# Shaping a minibinder against a Vibrio DNA polymerase

Our target was a protein annotated as a DNA-directed DNA polymerase from Vibrio ishigakensis, and the sequence used here may be just one domain of it. The site combined the exposed edge of a beta sheet with the helices and loops around it. Against it stood an 86-residue minibinder. Every structure and effect we will discuss came from a predictive model rather than an experiment, and real binding may differ.

The target sequence: MFGISYPWLKPTWGKLTQALEQDTLPSALLVSASQGMGAHEVIDSLAATLLCTNSSNEPCGFCHACSLVEAGTHPDLHQVSPLEGKSSISVDQIRDCNRYALESSQLNGLRIIVISPAERMTEAAMNALLKTLEQPPEQCVFILSSFEPHSCCRLLNRDAKLAYRSADAR

The starting binder: MRIENAGPNGKLRMLVIELEPAQHFREGRDFMEQEIREADSLEAVEELFEALRMFREEMRKQGMPQEFFERLERLFELAREKAAEQ

This is the structural model for those sequences.
């Protein structure tokens, strides 16, 4: 069952659904959360909503795409994590992911790539991903999650962008 | 939740969602307060009671300080007042 069950996540989900309805969502997202915050609900619900064929702001739960996402078998939803027995996401995994992002979708919609945990990417893997994200393929959405504070500073370029963080009020 | 310019050249637009414990929990509490004020049926208020109970239990597990719970108890009071209006 998709959906946001944790009350503390509902304001965030509301802002995301508003962005979806207004078609203002960028092609790359980063969810940064401490363990136990339930970030997976946001990521899973967002992916299901983007792939749903009947709805623009929540998964309908009854279309073919929703059934495939619930079963974990949707061909246009790809999850990237360390391989069995490994602690890191390798550059080869990201290169495969980048090649997949250039392919046409199998169900005539968006392609969704979830990279979790993003802090486990090697430096080479991170650099390879950034090249793709700066010129993202059409109809492809990347969702990254991170569970360690400050682990994605290079991705966010925070050492060179301190002024942007201080402008958060606007 | 904000849009940031990311990447080595600052040209990658990325939506950043930070679920920081203290701030995120305060926003969740504020959201629930607004939901209580906007409720227009007894059923809606009863759902909010269940949500408040779940939220309180999770915040206890997360070790939030006592002053957080004092503010949360005021939401339970607001919900009871709203239920009496229905």

At the start, the binder's second strand ran alongside the target's sheet, with binder Leu15, Ile17 and Leu19 making backbone hydrogen bonds to target Ala28, Leu30 and Ser32. The binder's helices gathered around target Trp8. Each mutant was built on, and compared with, the best design so far, which we will call the current lead.

## 1. Arg13 and His24

We begin with leucine in place of the binder's Arg13 and tryptophan in place of its His24. Arg13, on the second strand, only grazed target Pro26 and Ala28. His24, in the first helix, hydrogen-bonded to the backbone of target Trp8 and lay against Trp8, Leu9 and Met37.

Together, the swaps were predicted to leave binding about the same, and neither was kept. Leu13 remained peripheral, while Trp24 held on to Trp8 and the hydrogen bond but lost Leu9 and Met37. Nearby, binder Leu19 and Phe25 also let go of Met37, as Leu19 and Glu20 gained hydrogen bonds to target Ser34. Gains and losses may have cancelled.

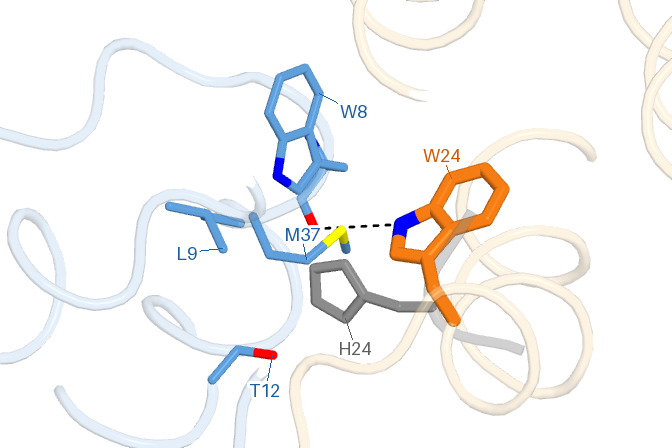
Tryptophan in place of binder His24 near target Trp8, Leu9 and Met37, with the old side chain gray, the new one orange and target residues blue. The close-ups each come from a single predicted structure, whose polar contacts are dashed; the description keeps to bonds found in a majority of the models.

## 2. Leu12

Next came tryptophan in place of Leu12, a residue of the binder's second strand that touched target Leu133.

Predicted binding hardly moved, so leucine stayed. The larger ring reached target Ala28 and Leu155 as well as Leu133. There was evidently room for it in the model, but covering more hydrophobic surface brought no clear reward.

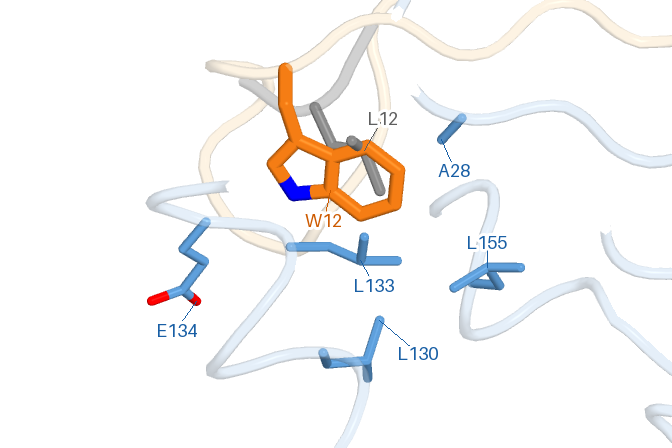
Tryptophan in place of binder Leu12, with target Ala28, Leu133 and Leu155.

## 3. Met1 and Gly7

This mutant had arginine in place of Met1 and glutamate in place of Gly7, both in binder loops. Met1 rested against target Lys15 and Leu16, and Gly7 made a backbone hydrogen bond with target Leu155.

The pair was predicted to diminish binding and was dropped. The model could not place the binder reliably, leaving no new contacts to read. Arginine may have been repelled by Lys15, or the loop may have needed glycine's flexibility; we cannot tell which swap mattered.

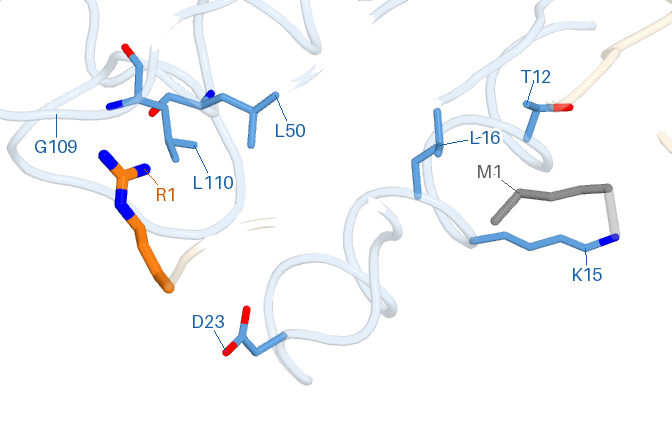
Arginine in place of binder Met1, laid onto the earlier design's pose near target Lys15 and Leu16.

## 4. Met59

Now consider lysine in place of Met59, which sat in the binder's second helix and just brushed target Trp8.

This single swap was predicted to diminish binding, and the current lead stood. No dependable arrangement of the complex emerged. So light a contact does not explain the result, though methionine may have supported the binder's own hydrophobic packing, where a charge would be costly.

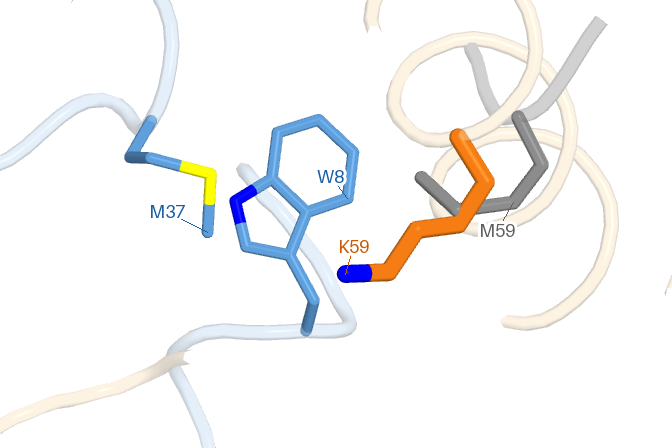
Lysine in place of binder Met59, laid onto the earlier design's pose beside target Trp8 and Met37.

## 5. Leu15

Back on the binder's second strand, we have valine in place of Leu15. The leucine contacted target Pro26 and Leu29, while its backbone paired with Ala28 and Leu30.

The swap was predicted to make little difference to binding and was not adopted. Valine preserved all of those interactions and added target Leu25. Backbone pairing does not require a particular side chain, and valine suits strands, which probably made it an even trade.

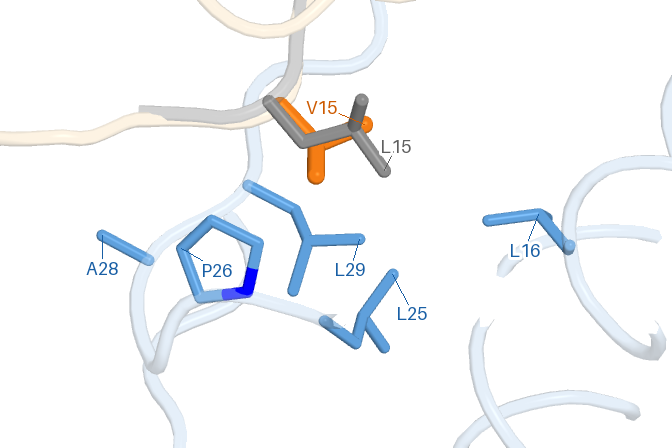
Valine in place of binder Leu15, with target Leu25, Pro26, Ala28 and Leu29.

## 6. Leu19 and Phe55

Here the binder received valine in place of Leu19 and tyrosine in place of Phe55. Leu19, just past the second strand, nestled among target Leu9, Ala33, Met37 and Ala39 and bonded to the backbone of Ser32. Phe55, in the second helix, leaned on target Trp8.

The combination was predicted to diminish binding, with no trustworthy placement of the binder, and was set aside. Valine might have been too short for the hydrophobic pocket, or tyrosine's hydroxyl might have lacked room or a partner. Either could account for it.

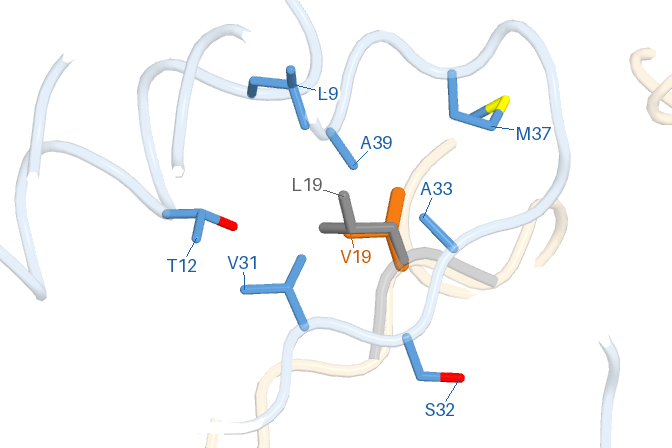
Valine in place of binder Leu19, among target Leu9, Ala33, Met37 and Ala39.

## 7. Phe31

In the binder's first helix, Phe31 lay across target Lys10 and Pro11. This mutant put tryptophan in place of Phe31.

Binding was predicted to hold steady, and phenylalanine remained. Tryptophan covered the same residues, and elsewhere binder Pro8 met target Glu134. Either flat aromatic face could plausibly stack on the proline ring and the hydrocarbon stem of the lysine.

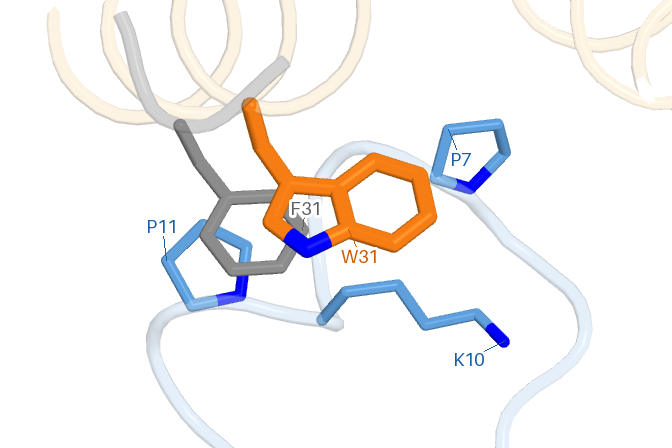
Tryptophan in place of binder Phe31, beside target Lys10 and Pro11.

## 8. Ala6

We turn to the binder's first strand, with tryptophan in place of Ala6, whose methyl group touched target Leu156.

Again the predicted binding was essentially unchanged, and the swap was left behind. Trp6 reached both Leu156 and Asn157 of the target, but binder Gly7 and Met14 lost their contacts with target Leu155. Binder Arg2 also moved away from the like charge of target Arg158. The bulk seemed to rearrange this edge to no net advantage.

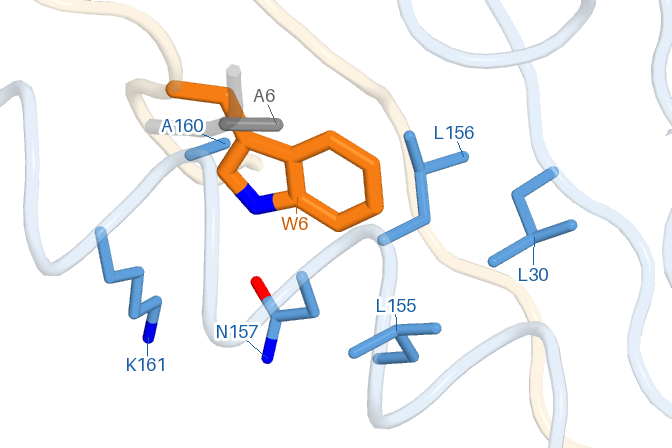
Tryptophan in place of binder Ala6, near target Leu156 and Asn157.

## 9. Leu15 and Leu19

This mutant carried isoleucine in place of both Leu15 and Leu19 of the binder. Both leucines paired with the target's strand, the first touching Pro26 and Leu29, the second Leu9, Ala33, Met37 and Ala39.

These swaps were predicted to diminish binding, and the leucines stayed. The binder's position became uncertain. Isoleucine, like valine, branches close to the backbone. Position 15 had tolerated valine, whereas both mutants with such branching at 19 had fared poorly. That casts suspicion on position 19, although it was never changed alone.

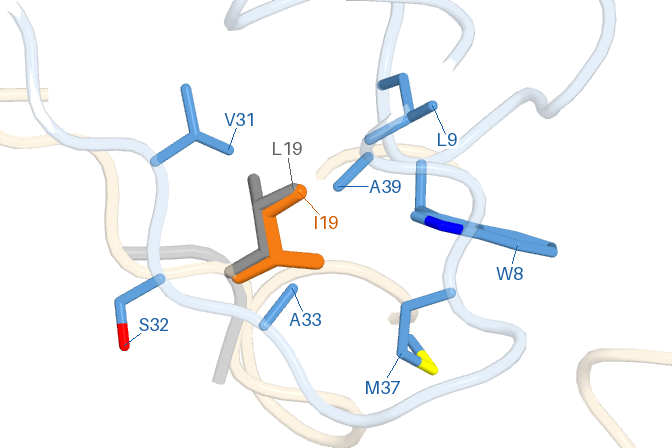
Isoleucine in place of binder Leu19, among target Leu9, Ala33, Met37 and Ala39.

## 10. Leu12 and Glu58

Next we have isoleucine in place of the binder's Leu12, which touched target Leu133, and glutamine in place of Glu58, which lay against target Trp8 from the second helix.

The pair was predicted to boost binding, and this mutant became the current lead. Ile12 contacted target Leu130 and Glu134 along with Leu133, while Gln58 settled against target Gly36. Isoleucine may have fitted that helical surface better, and a neutral amide may have been easier to bury than a carboxylate. Neither swap can claim the credit alone.

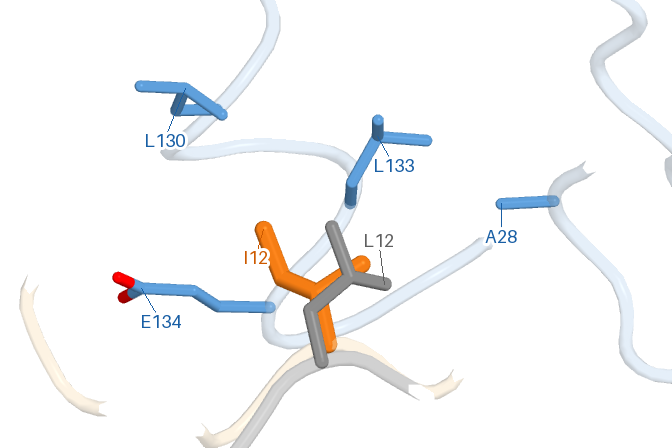
Isoleucine in place of binder Leu12, with target Leu130, Leu133 and Glu134.

## 11. His24

With those swaps aboard, we come to threonine in place of the binder's His24. In the current lead, the histidine touched target Trp8 and hydrogen-bonded to its backbone.

Threonine was predicted to boost binding greatly and was carried forward. It gave up the hydrogen bond but fitted against target Trp8 and Met37. Binder Glu27 gained a salt bridge to target Lys15 and a contact with Pro11, and binder Leu19 reached target Thr12. The smaller side chain probably let the first helix seat more closely, which neither histidine nor the earlier tryptophan would have allowed.

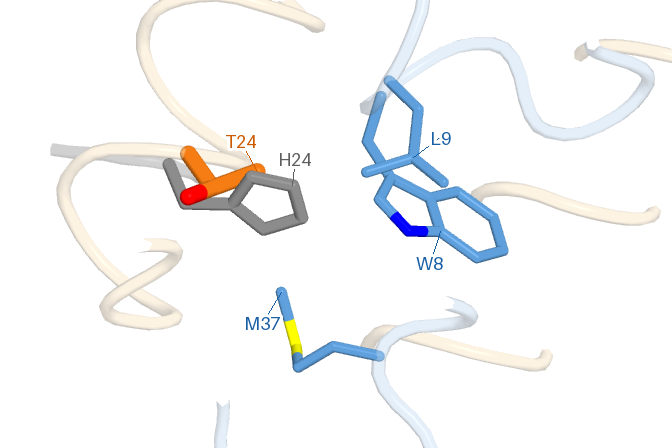
Threonine in place of binder His24, with target Trp8, Leu9 and Met37.

## 12. Pro8 and Met14

This mutant had methionine in place of Pro8 and glutamine in place of Met14. The binder's loop proline touched target Leu130, while Met14, on its second strand, spread over target Ala28, Leu29, Leu30 and Leu155.

The swaps were predicted to diminish binding sharply and were discarded. Met8 lay against target Arg158 instead, and Gln14 retained only Ala28. Farther away, binder Phe25 lost target Met37 and Glu27 lost Pro11. A polar amide on that hydrophobic patch is a plausible cause, but removing proline could also have loosened the loop.

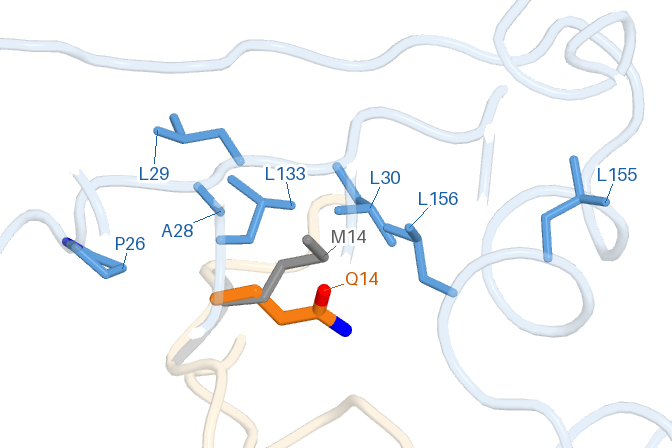
Glutamine in place of binder Met14, near target Ala28, Leu29, Leu30 and Leu155.

## 13. Phe55

Returning to the binder's second helix, we have leucine in place of Phe55, which now contacted target Pro7 and Trp8.

A boost in binding was predicted, making this mutant the current lead. Leucine touched only Trp8, so the contacts do not explain the gain. Perhaps a smaller, helix-friendly side chain fitted more comfortably than an aromatic ring, an idea consistent with the earlier tyrosine mutant.

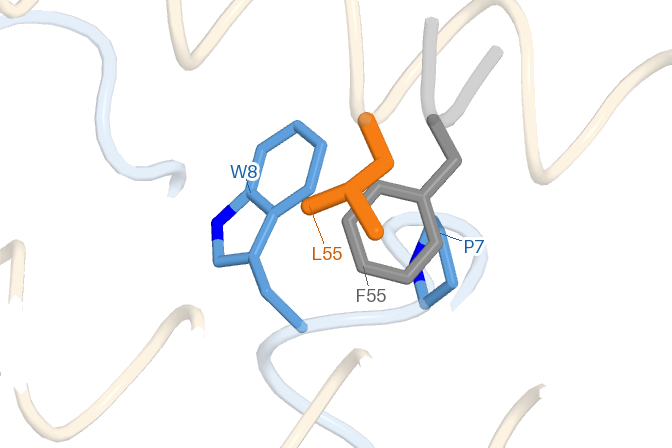
Leucine in place of binder Phe55, beside target Pro7 and Trp8.

## 14. Gly10

Then came lysine in place of Gly10, a binder loop residue with no consistent target contact.

The mutant was predicted to bind much as before, so glycine stayed. Lysine merely skimmed target Asn157 and presumably remained mostly in solvent.

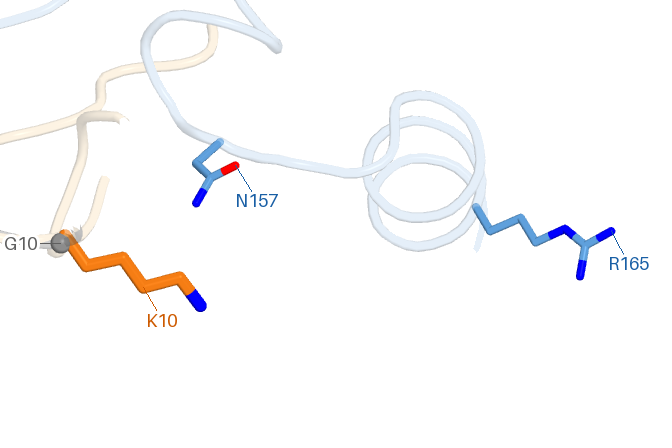
Lysine in place of binder Gly10, near target Asn157 and Arg165.

## 15. Val16

On the binder's second strand, Val16 made only glancing contact with target Leu30 and Arg158. We now put isoleucine in place of Val16.

No appreciable change in binding was predicted, and valine was retained. Isoleucine sat against target Leu30 and Leu156, but binder Met32 lost target Pro7 and binder Gln62 lost its hydrogen bond to target Ser34. The local gain may have been offset by those losses.

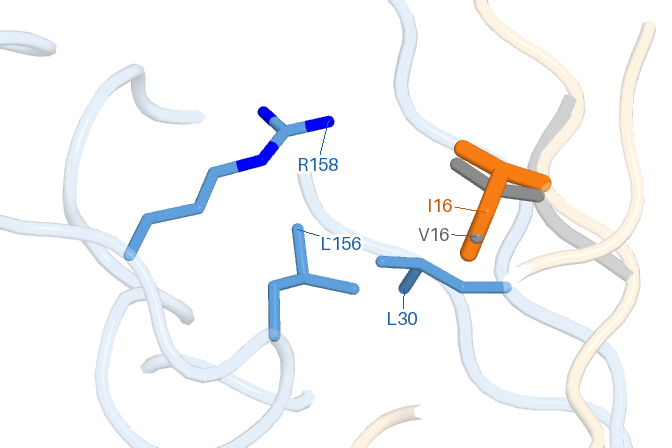
Isoleucine in place of binder Val16, with target Leu30, Leu156 and Arg158.

## 16. Phe31

We revisit the binder's first helix with methionine in place of Phe31, whose ring still covered target Lys10 and Pro11.

This swap was predicted to diminish binding severely and was not kept. Methionine touched the same residues, yet binder Glu27 lost both Pro11 and its salt bridge to target Lys15. Binder Gln58 lost its hydrogen bond to the backbone of target Gly36, as it and Met54 met target Tyr6 and Ser5, respectively. Since tryptophan had been tolerated, a rigid aromatic face probably held the helices in position better than a flexible chain.

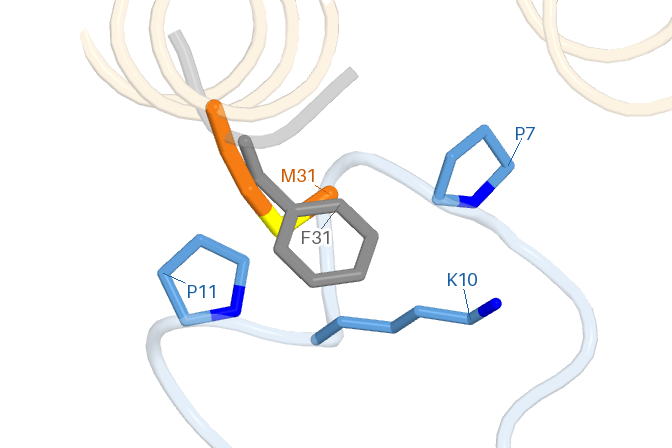
Methionine in place of binder Phe31, beside target Lys10 and Pro11.

## What this target wants

The best design was mutant 13, with isoleucine in place of Leu12, threonine in place of His24, leucine in place of Phe55 and glutamine in place of Glu58. It was predicted to bind far better than the start, with a confidently modelled interface.

Its sequence: MRIENAGPNGKIRMLVIELEPAQTFREGRDFMEQEIREADSLEAVEELFEALRMLREQMRKQGMPQEFFERLERLFELAREKAAEQ

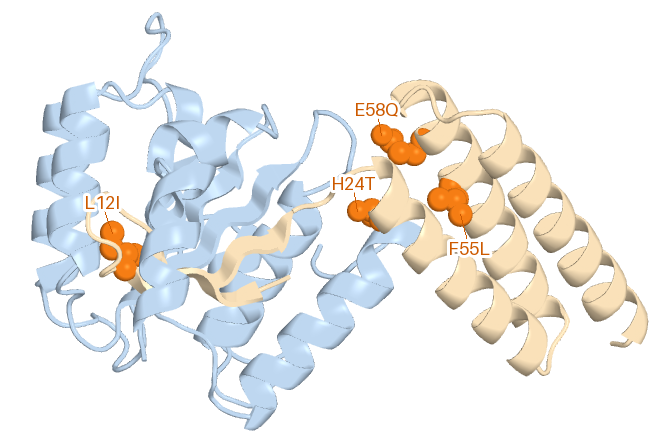
The whole final complex, with the target pale blue, the binder pale orange and the side chains that differ from the start as orange spheres.

The predictions favor a binder strand paired with target Ala28, Leu30 and Ser32 and lined with hydrophobic side chains: isoleucine at 12 and 17, methionine at 14, and leucine or valine at 15, followed by leucine at 19. Around target Trp8, they favor the compact Thr24 and Leu55, with Gln58 bonding to the backbone of target Gly36. They also favor an aromatic ring at binder position 31 over target Lys10 and Pro11, beside Glu27 and its salt bridge to target Lys15.

They argue against methionine at binder position 31 and lysine at 59. More tentatively, because these swaps came in pairs, they discourage a polar residue at 14, valine or isoleucine at 19, tyrosine at 55, and disturbing Met1, Gly7 or Pro8. Extra bulk at 6, 10, 12 or 16 brought no predicted benefit, so fit appeared to matter more than size.